The target is a bacterial DUF1499 domain-containing protein, possibly just one domain of it. Its site is mostly loop, centred on a serine, a lysine and a tyrosine, with an arginine contributed by a helix.

Target sequence: MRQGLFASPRPDNLGLHDGMLAPAPSTPNGVSSQATDSKHYVAPLPMPQDCCVSAMEKLHGIIESMGHAEIVSEDGGYLHAEFHTPVLGFVDDVEIVCNEEEGVCHVRSVSRRGHSDLGKNRQRVEDIRQRLEGWGYCS

Starting antibody Fv: VH: QVQLVQSGAEVKKPGASVKVSCKAFGYTFTGYAMHWVRQAPGQGLEWVGWIMPADGVTNYAQKFQGRVTMTRDTSISTAYMELSRLRSDDTAVYYCARENLLLTAFDIWGQGTMVTVSS VL: DIQMTQSPSSVSASVGDRVTIACRASESIDSFLNWYQQRPGKAPQLLIYAASNLHSGVPSRFSGSGSGTDFTLTINSLQPEDFATYYCQQSYGEPLTFGGGTKLEIK

Structure prediction before any mutation:
Amino acid sequence: MRQGLFASPRPDNLGLHDGMLAPAPSTPNGVSSQATDSKHYVAPLPMPQDCCVSAMEKLHGIIESMGHAEIVSEDGGYLHAEFHTPVLGFVDDVEIVCNEEEGVCHVRSVSRRGHSDLGKNRQRVEDIRQRLEGWGYCS
Amino acid sequence: QVQLVQSGAEVKKPGASVKVSCKAFGYTFTGYAMHWVRQAPGQGLEWVGWIMPADGVTNYAQKFQGRVTMTRDTSISTAYMELSRLRSDDTAVYYCARENLLLTAFDIWGQGTMVTVSS
Amino acid sequence: DIQMTQSPSSVSASVGDRVTIACRASESIDSFLNWYQQRPGKAPQLLIYAASNLHSGVPSRFSGSGSGTDFTLTINSLQPEDFATYYCQQSYGEPLTFGGGTKLEIK
Repeated sequence: MRQGLFASPRPDNLGLHDGMLAPAPSTPNGVSSQATDSKHYVAPLPMPQDCCVSAMEKLHGIIESMGHAEIVSEDGGYLHAEFHTPVLGFVDDVEIVCNEEEGVCHVRSVSRRGHSDLGKNRQRVEDIRQRLEGWGYCS
Repeated sequence: QVQLVQSGAEVKKPGASVKVSCKAFGYTFTGYAMHWVRQAPGQGLEWVGWIMPADGVTNYAQKFQGRVTMTRDTSISTAYMELSRLRSDDTAVYYCARENLLLTAFDIWGQGTMVTVSS
Repeated sequence: DIQMTQSPSSVSASVGDRVTIACRASESIDSFLNWYQQRPGKAPQLLIYAASNLHSGVPSRFSGSGSGTDFTLTINSLQPEDFATYYCQQSYGEPLTFGGGTKLEIK
């Protein structure tokens, strides 16, 4: 795709590092449920009935339904998706890791480029949160 | 249209507690951090801390740790700050302020609540 | 903690004058520096964010500059409504901290 020629490459800090997602960048173009400061902090996603399997299945379906998203990695309780704009080739990375001990799914949503994301990453996390409501199966 | 409206002035004795409210209008209350900032008479601005309304997580300046409690009621889009064991140097106007992530700044402030602590 | 130092603490000026207010951080804060205006008896209002960007509705006679540790607010052609107290504030790290303020008075 011509947009991919000018898009930032996939970062090398994705995935888990000592069980945690990477830090949010210093700029206001991302959010993380593991951040400690107000400008990057977002509440973690719920994990219905403290069940990673059920949460990950639901999150997979939610992300596929949101448009312009591609799940690029999914392993155990971890998921990485790329969100692309169809016009500009901008890419946001969404990472989710479920933590049964805490009973939540931690989330990181970060733009690869720019100083500010115009609130887009925070809005995406809140949209995912809204779609997660009401599901309670676990084996 | 976006605004923050705070509760009225309070007069308290030393040792008492005060709870100030801040009601949000015109924006999604749970999507932004709410900060509290105070200003003693004739003095500058002092950051107290913040609450994330979505989940109630807080962070307080060390000076207030153990005496301040920030809460919210998402059903009425209202944040609260309670300060306990009041002393005369807690006399100040207390402001709530919304942090705008696009600006990394406090773009909307409440009108302020005067809290006077006197014997 | 990041300490913010404003100077001068007060300044007297006339309508039409140009005024410059300085703010210094005790360590680099990149461009995470905001300016607020507070009129007597009123809440602060955001003027400038990220060192140099005018907030919506702020007159173009206000400008900000600087990065790292040294920042300035400039008001060109002062108007009667500009006589207020001005605060800088860093948003780089918590605890968030403000400068001590600069009171701008009519001469």

All structures and outcomes here come from calculation, with nothing measured. Numbering is sequential along each chain rather than by an antibody scheme. Each mutant is compared with the parent sequence, the best design up to that point.

Light-chain Y92, in CDR-L3, hydrogen-bonds through its backbone to target K39. What does Y92W do?

Prediction: The mutant is expected to bind more tightly and becomes the parent sequence. Tryptophan keeps the backbone bond and adds contact with target S26, probably because its larger ring reaches further. Elsewhere, heavy-chain N59 gains a hydrogen bond to the backbone of target T36, while heavy-chain E99 loses packing against target S38 and K39, and heavy-chain L101 against K39.

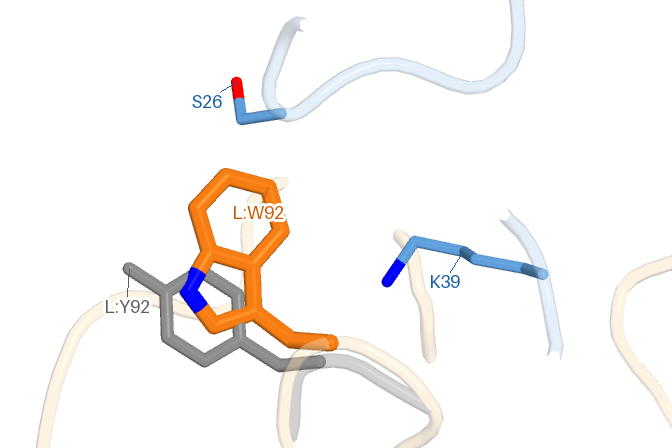
Light-chain Y92W, with the old side chain in gray, the new one in orange, and target S26 and K39 in blue. The close-ups each come from a single predicted structure, whose polar contacts are dashed; a bond that most other predictions lack is treated as absent in the text.

Heavy-chain L101, in CDR-H3, rests against target R122. How does L101F compare?

Prediction: The calculation strongly favors this replacement, and it is carried forward. The partner is still R122, so the gain may lie in the quality of the contact: a flat aromatic ring suits arginine's planar, positively charged group.

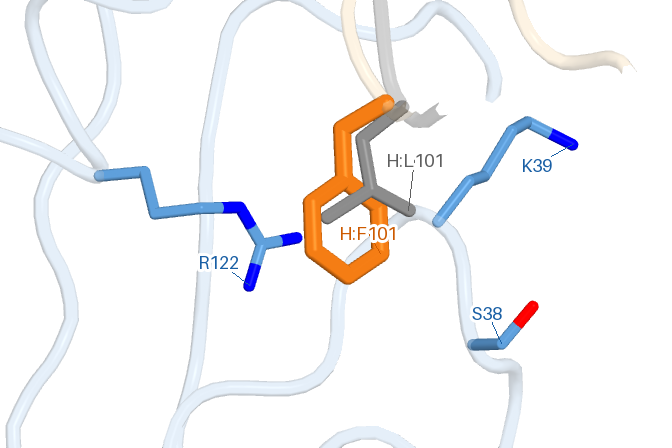
Heavy-chain L101F with target S38, K39 and R122.

In the same loop, heavy-chain T104 lies against target K39. What follows from T104N?

Prediction: Computed binding is about the same, and the parent sequence keeps threonine. Asparagine touches target P28 instead of K39, apparently an even trade.

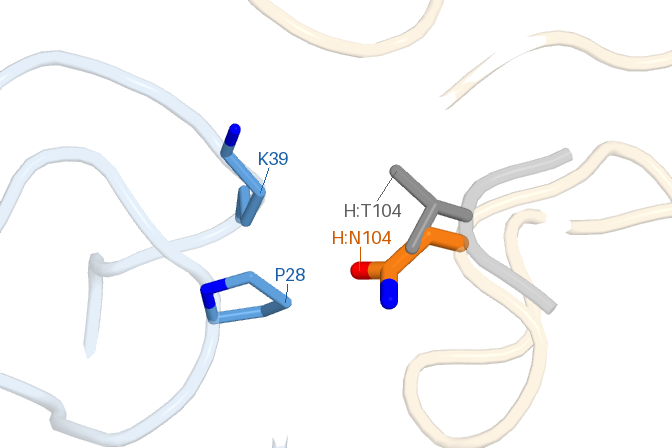
Heavy-chain T104N with target P28 and K39.

Light-chain S91, in CDR-L3, only grazes target K39 in the parent sequence. Does S91D make a difference?

Prediction: The calculation has no real preference, so serine stays. Aspartate hydrogen-bonds to K39 through its backbone, and heavy-chain T104 picks up target P28. No salt bridge appears, which may be why the added charge earns nothing.

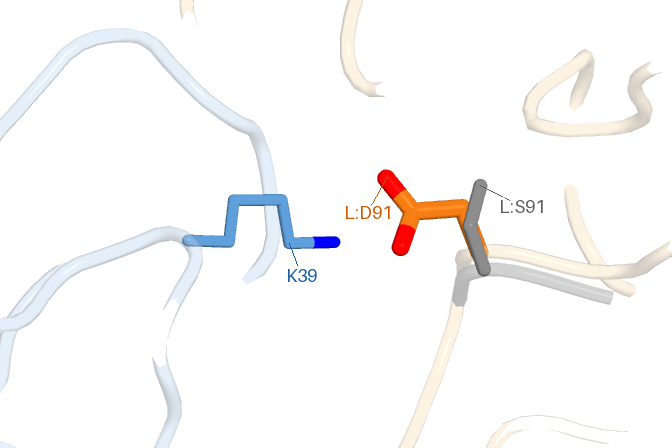
Light-chain S91D beside target K39.

Light-chain E94, also in CDR-L3, sits against target D37 and hydrogen-bonds to both the backbone and side chain of target S38. What happens with E94P?

Prediction: The mutant is modelled to bind more weakly and is set aside. Proline still meets D37, but its side chain cannot hydrogen-bond, and losing the bonds to S38 is the likely cost.

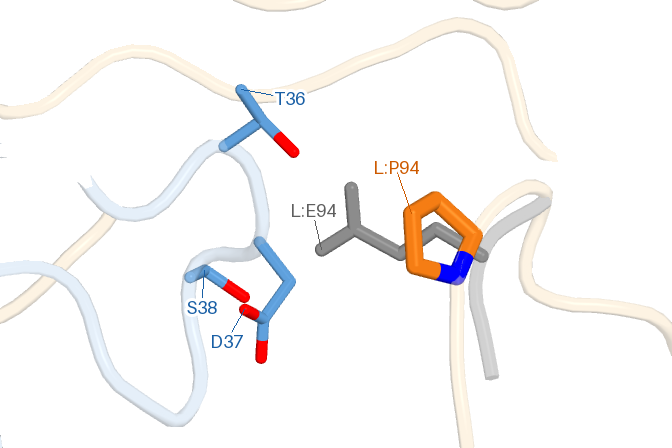
Light-chain E94P with target T36, D37 and S38.

Heavy-chain F101 leans on target R122. How does F101I fare?

Prediction: It is predicted to destabilize the complex greatly, so phenylalanine remains. Isoleucine contacts target K39 and gives up R122. With leucine and isoleucine both well behind phenylalanine, the position seems to need more than hydrophobicity.

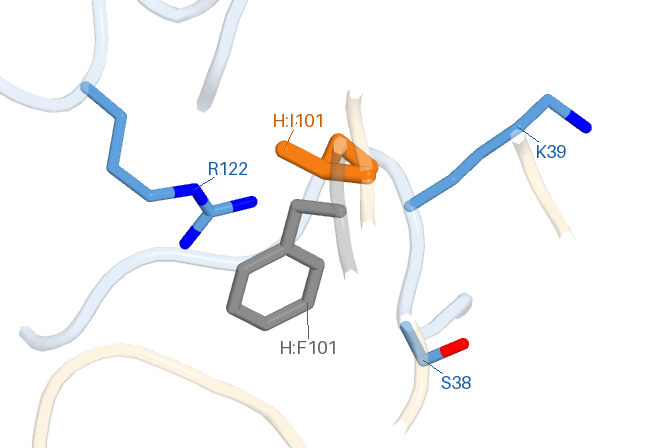
Heavy-chain F101I with target S38, K39 and R122.

Heavy-chain H35, in CDR-H1, hydrogen-bonds to target S38. What is the effect of H35E?

Prediction: The calculation strongly disfavors it, and histidine is kept. The mutant cannot be placed reliably on the target, so its contacts are unknown. One possibility is charge repulsion, since heavy-chain E99 and light-chain E94 already converge on S38.

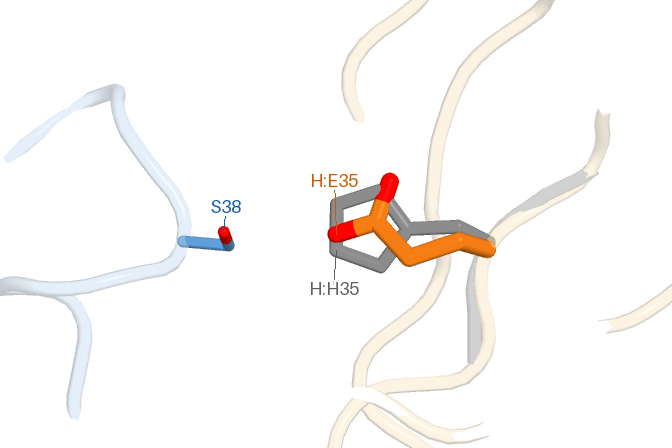
Heavy-chain H35E laid onto the parent's pose, with target S38.

Light-chain D30, in CDR-L1, makes only glancing contact with target H115. What comes of reversing its charge with D30K?

Prediction: Weaker binding is expected, and aspartate stays. Lysine brushes H115 just as lightly, so the contacts do not explain the result.

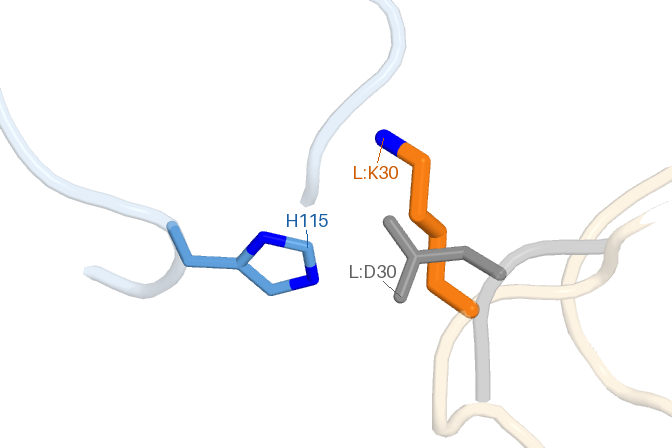
Light-chain D30K beside target H115.

Heavy-chain T104 touches target K39. How does the complex respond to T104E?

Prediction: The replacement is predicted to destabilize the complex and is dropped. Yet glutamate contacts target P28 and K39 and forms a salt bridge with the lysine. Perhaps the cost of stripping water from the charged group outweighs the pairing.

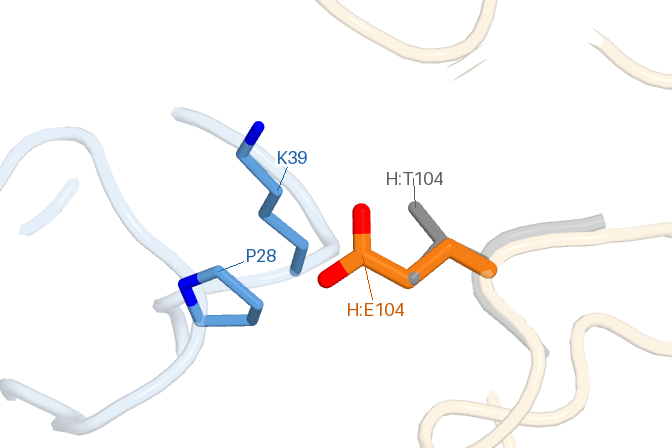
Heavy-chain T104E with target P28 and K39.

Heavy-chain W50, in CDR-H2, spreads across target D37, S38 and Y41. What does a different aromatic, W50Y, bring?

Prediction: This mutant is computed to bind far more weakly, leaving tryptophan in place. No dependable bound structure emerges. Tyrosine's smaller ring may be unable to cover the same stretch of loop.

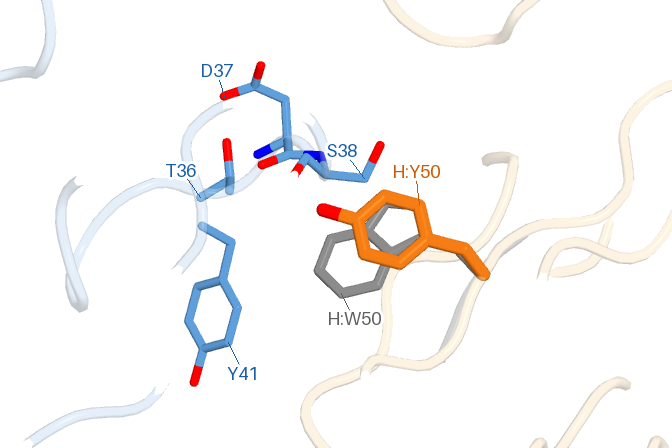
Heavy-chain W50Y laid onto the parent's pose, with target T36, D37, S38 and Y41.

Heavy-chain E99, in CDR-H3, hydrogen-bonds to target S38. What if E99Q turns the acid into an amide?

Prediction: The change is heavily disfavored by the calculation and is not kept. Where the mutant would sit is uncertain. Glutamine is nearly the same size as glutamate, which suggests that the carboxylate matters, perhaps as the stronger hydrogen-bond acceptor.

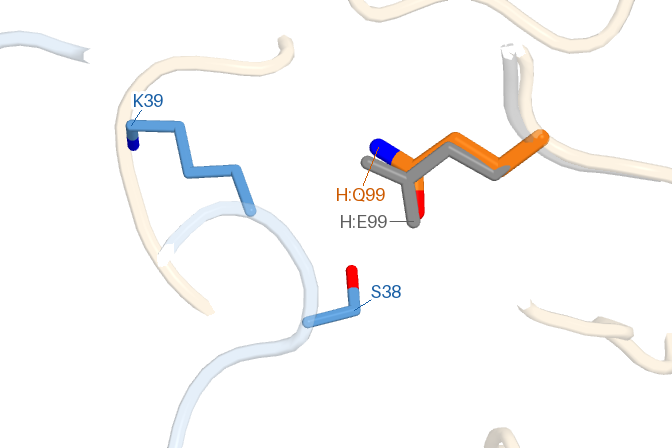
Heavy-chain E99Q laid onto the parent's pose, with target S38 and K39.

And what if heavy-chain E99, with its bond to target S38, gives way to a hydroxyl-bearing ring in E99Y?

Prediction: Much weaker binding is computed, so glutamate remains. The antibody adopts a different pose, with tyrosine against target L118 and no bond from it to S38. The ring probably cannot fit where the carboxylate does.

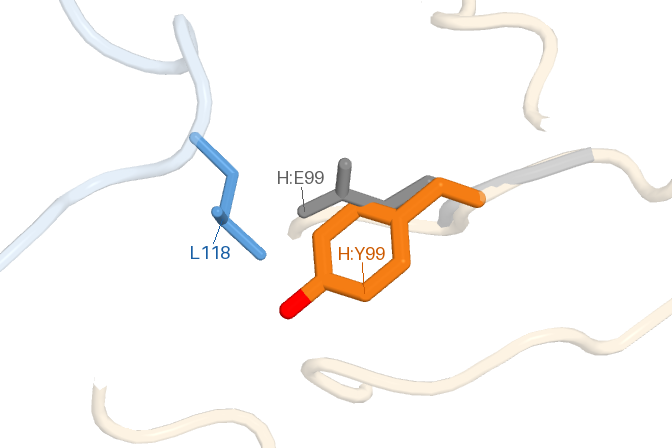
Heavy-chain E99Y with target L118, the parent laid onto the mutant's pose.

Heavy-chain D55, in CDR-H2, hydrogen-bonds to target Y41 and nestles against both Y41 and A43. Where does D55W lead?

Prediction: It is expected to destabilize the complex severely and is discarded. Tryptophan retains only the A43 contact. The added bulk seems a poor substitute for a short polar group that engages Y41.

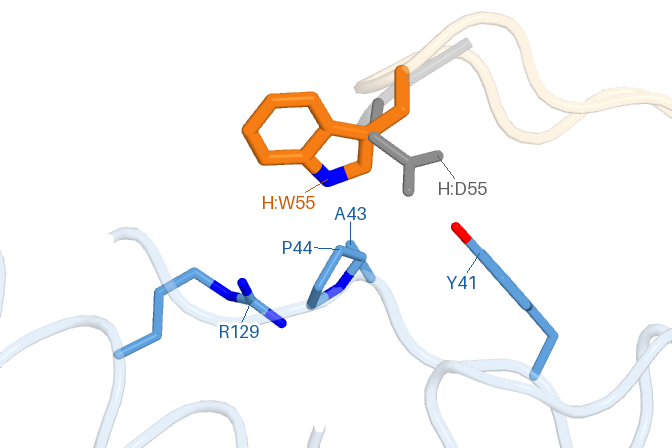
Heavy-chain D55W with target Y41, A43, P44 and R129.

Light-chain F32, in CDR-L1, contacts target P28 in the parent sequence. What does F32L change?

Prediction: The mutant is modelled to bind more tightly and becomes the parent sequence. Leucine touches both P28 and target K39. Its smaller, branched side chain may fit better between the proline ring and the lysine's hydrocarbon stem.

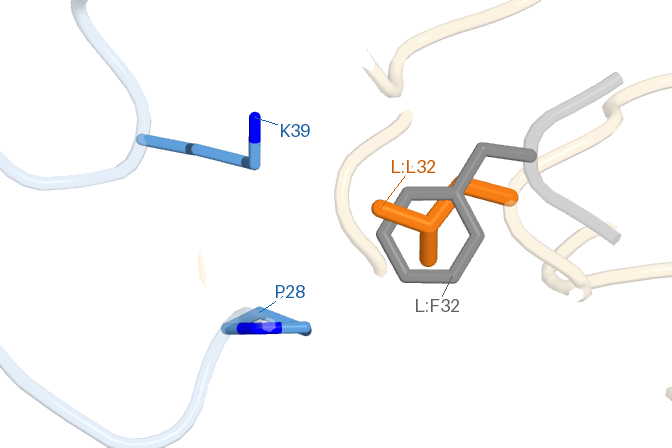
Light-chain F32L with target P28 and K39.

Heavy-chain W50 covers target S38, Y41 and the acidic D37. What does a positive charge, W50R, do here?

Prediction: The calculation disfavors it by a wide margin, and tryptophan stays. The bound arrangement is too uncertain to read contacts from. As both arginine and tyrosine fall far short, the broad indole surface is probably what counts.

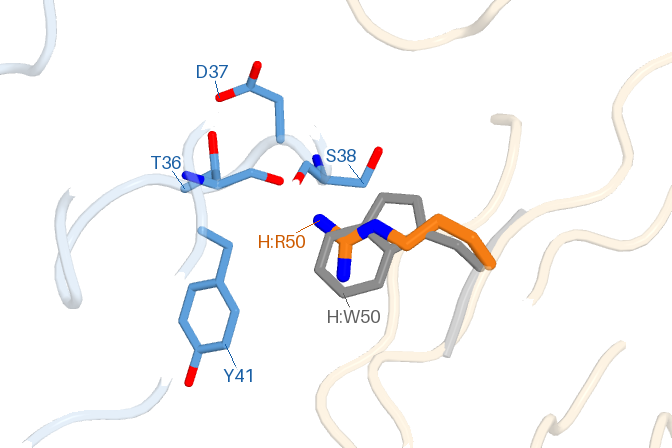
Heavy-chain W50R laid onto the parent's pose, with target T36, D37, S38 and Y41.

The best design overall combines heavy-chain L101F with light-chain F32L+Y92W. It is predicted to bind far more tightly than the start, and its interface is modelled with confidence.

Final sequence: VH: QVQLVQSGAEVKKPGASVKVSCKAFGYTFTGYAMHWVRQAPGQGLEWVGWIMPADGVTNYAQKFQGRVTMTRDTSISTAYMELSRLRSDDTAVYYCARENFLLTAFDIWGQGTMVTVSS VL: DIQMTQSPSSVSASVGDRVTIACRASESIDSLLNWYQQRPGKAPQLLIYAASNLHSGVPSRFSGSGSGTDFTLTINSLQPEDFATYYCQQSWGEPLTFGGGTKLEIK

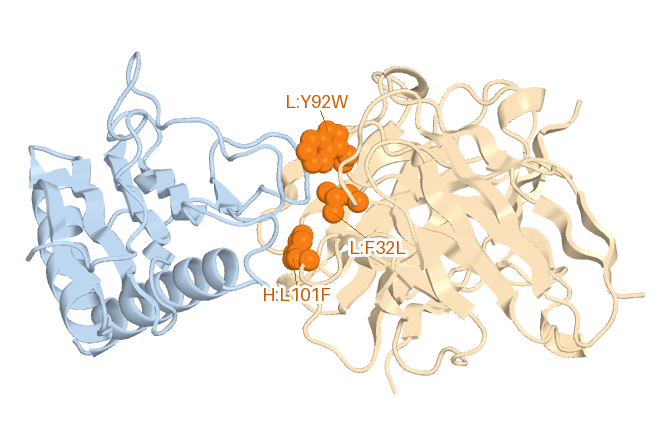
The whole final complex, with the target in pale blue, the binder in pale orange and the side chains that differ from the start as orange spheres.

The predictions favor a binder that surrounds target S38 with hydrogen-bond partners: histidine at heavy-chain 35, and glutamates at heavy-chain 99 and light-chain 94. At target Y41 they favor the broad ring of heavy-chain W50 and the short acid of D55. Heavy-chain M52 and V57 also touch Y41, though neither is varied here.

Around that core, the calculation rewards well-fitted packing: an aromatic ring at heavy-chain 101 against target R122, tryptophan at light-chain 92 against target S26 and T27, and leucine at light-chain 32 against target P28 and K39. It also prefers aspartate to lysine at light-chain 30, which hydrogen-bonds to target H115 in the final model.

The predictions argue against disturbing the partners of S38, replacing heavy-chain W50 even with tyrosine, or trading the bond to Y41 for bulk. They also give no reason to add acids at light-chain 91 or heavy-chain 104: target K39 appears well served by packing and by the backbone of light-chain 91 and 92.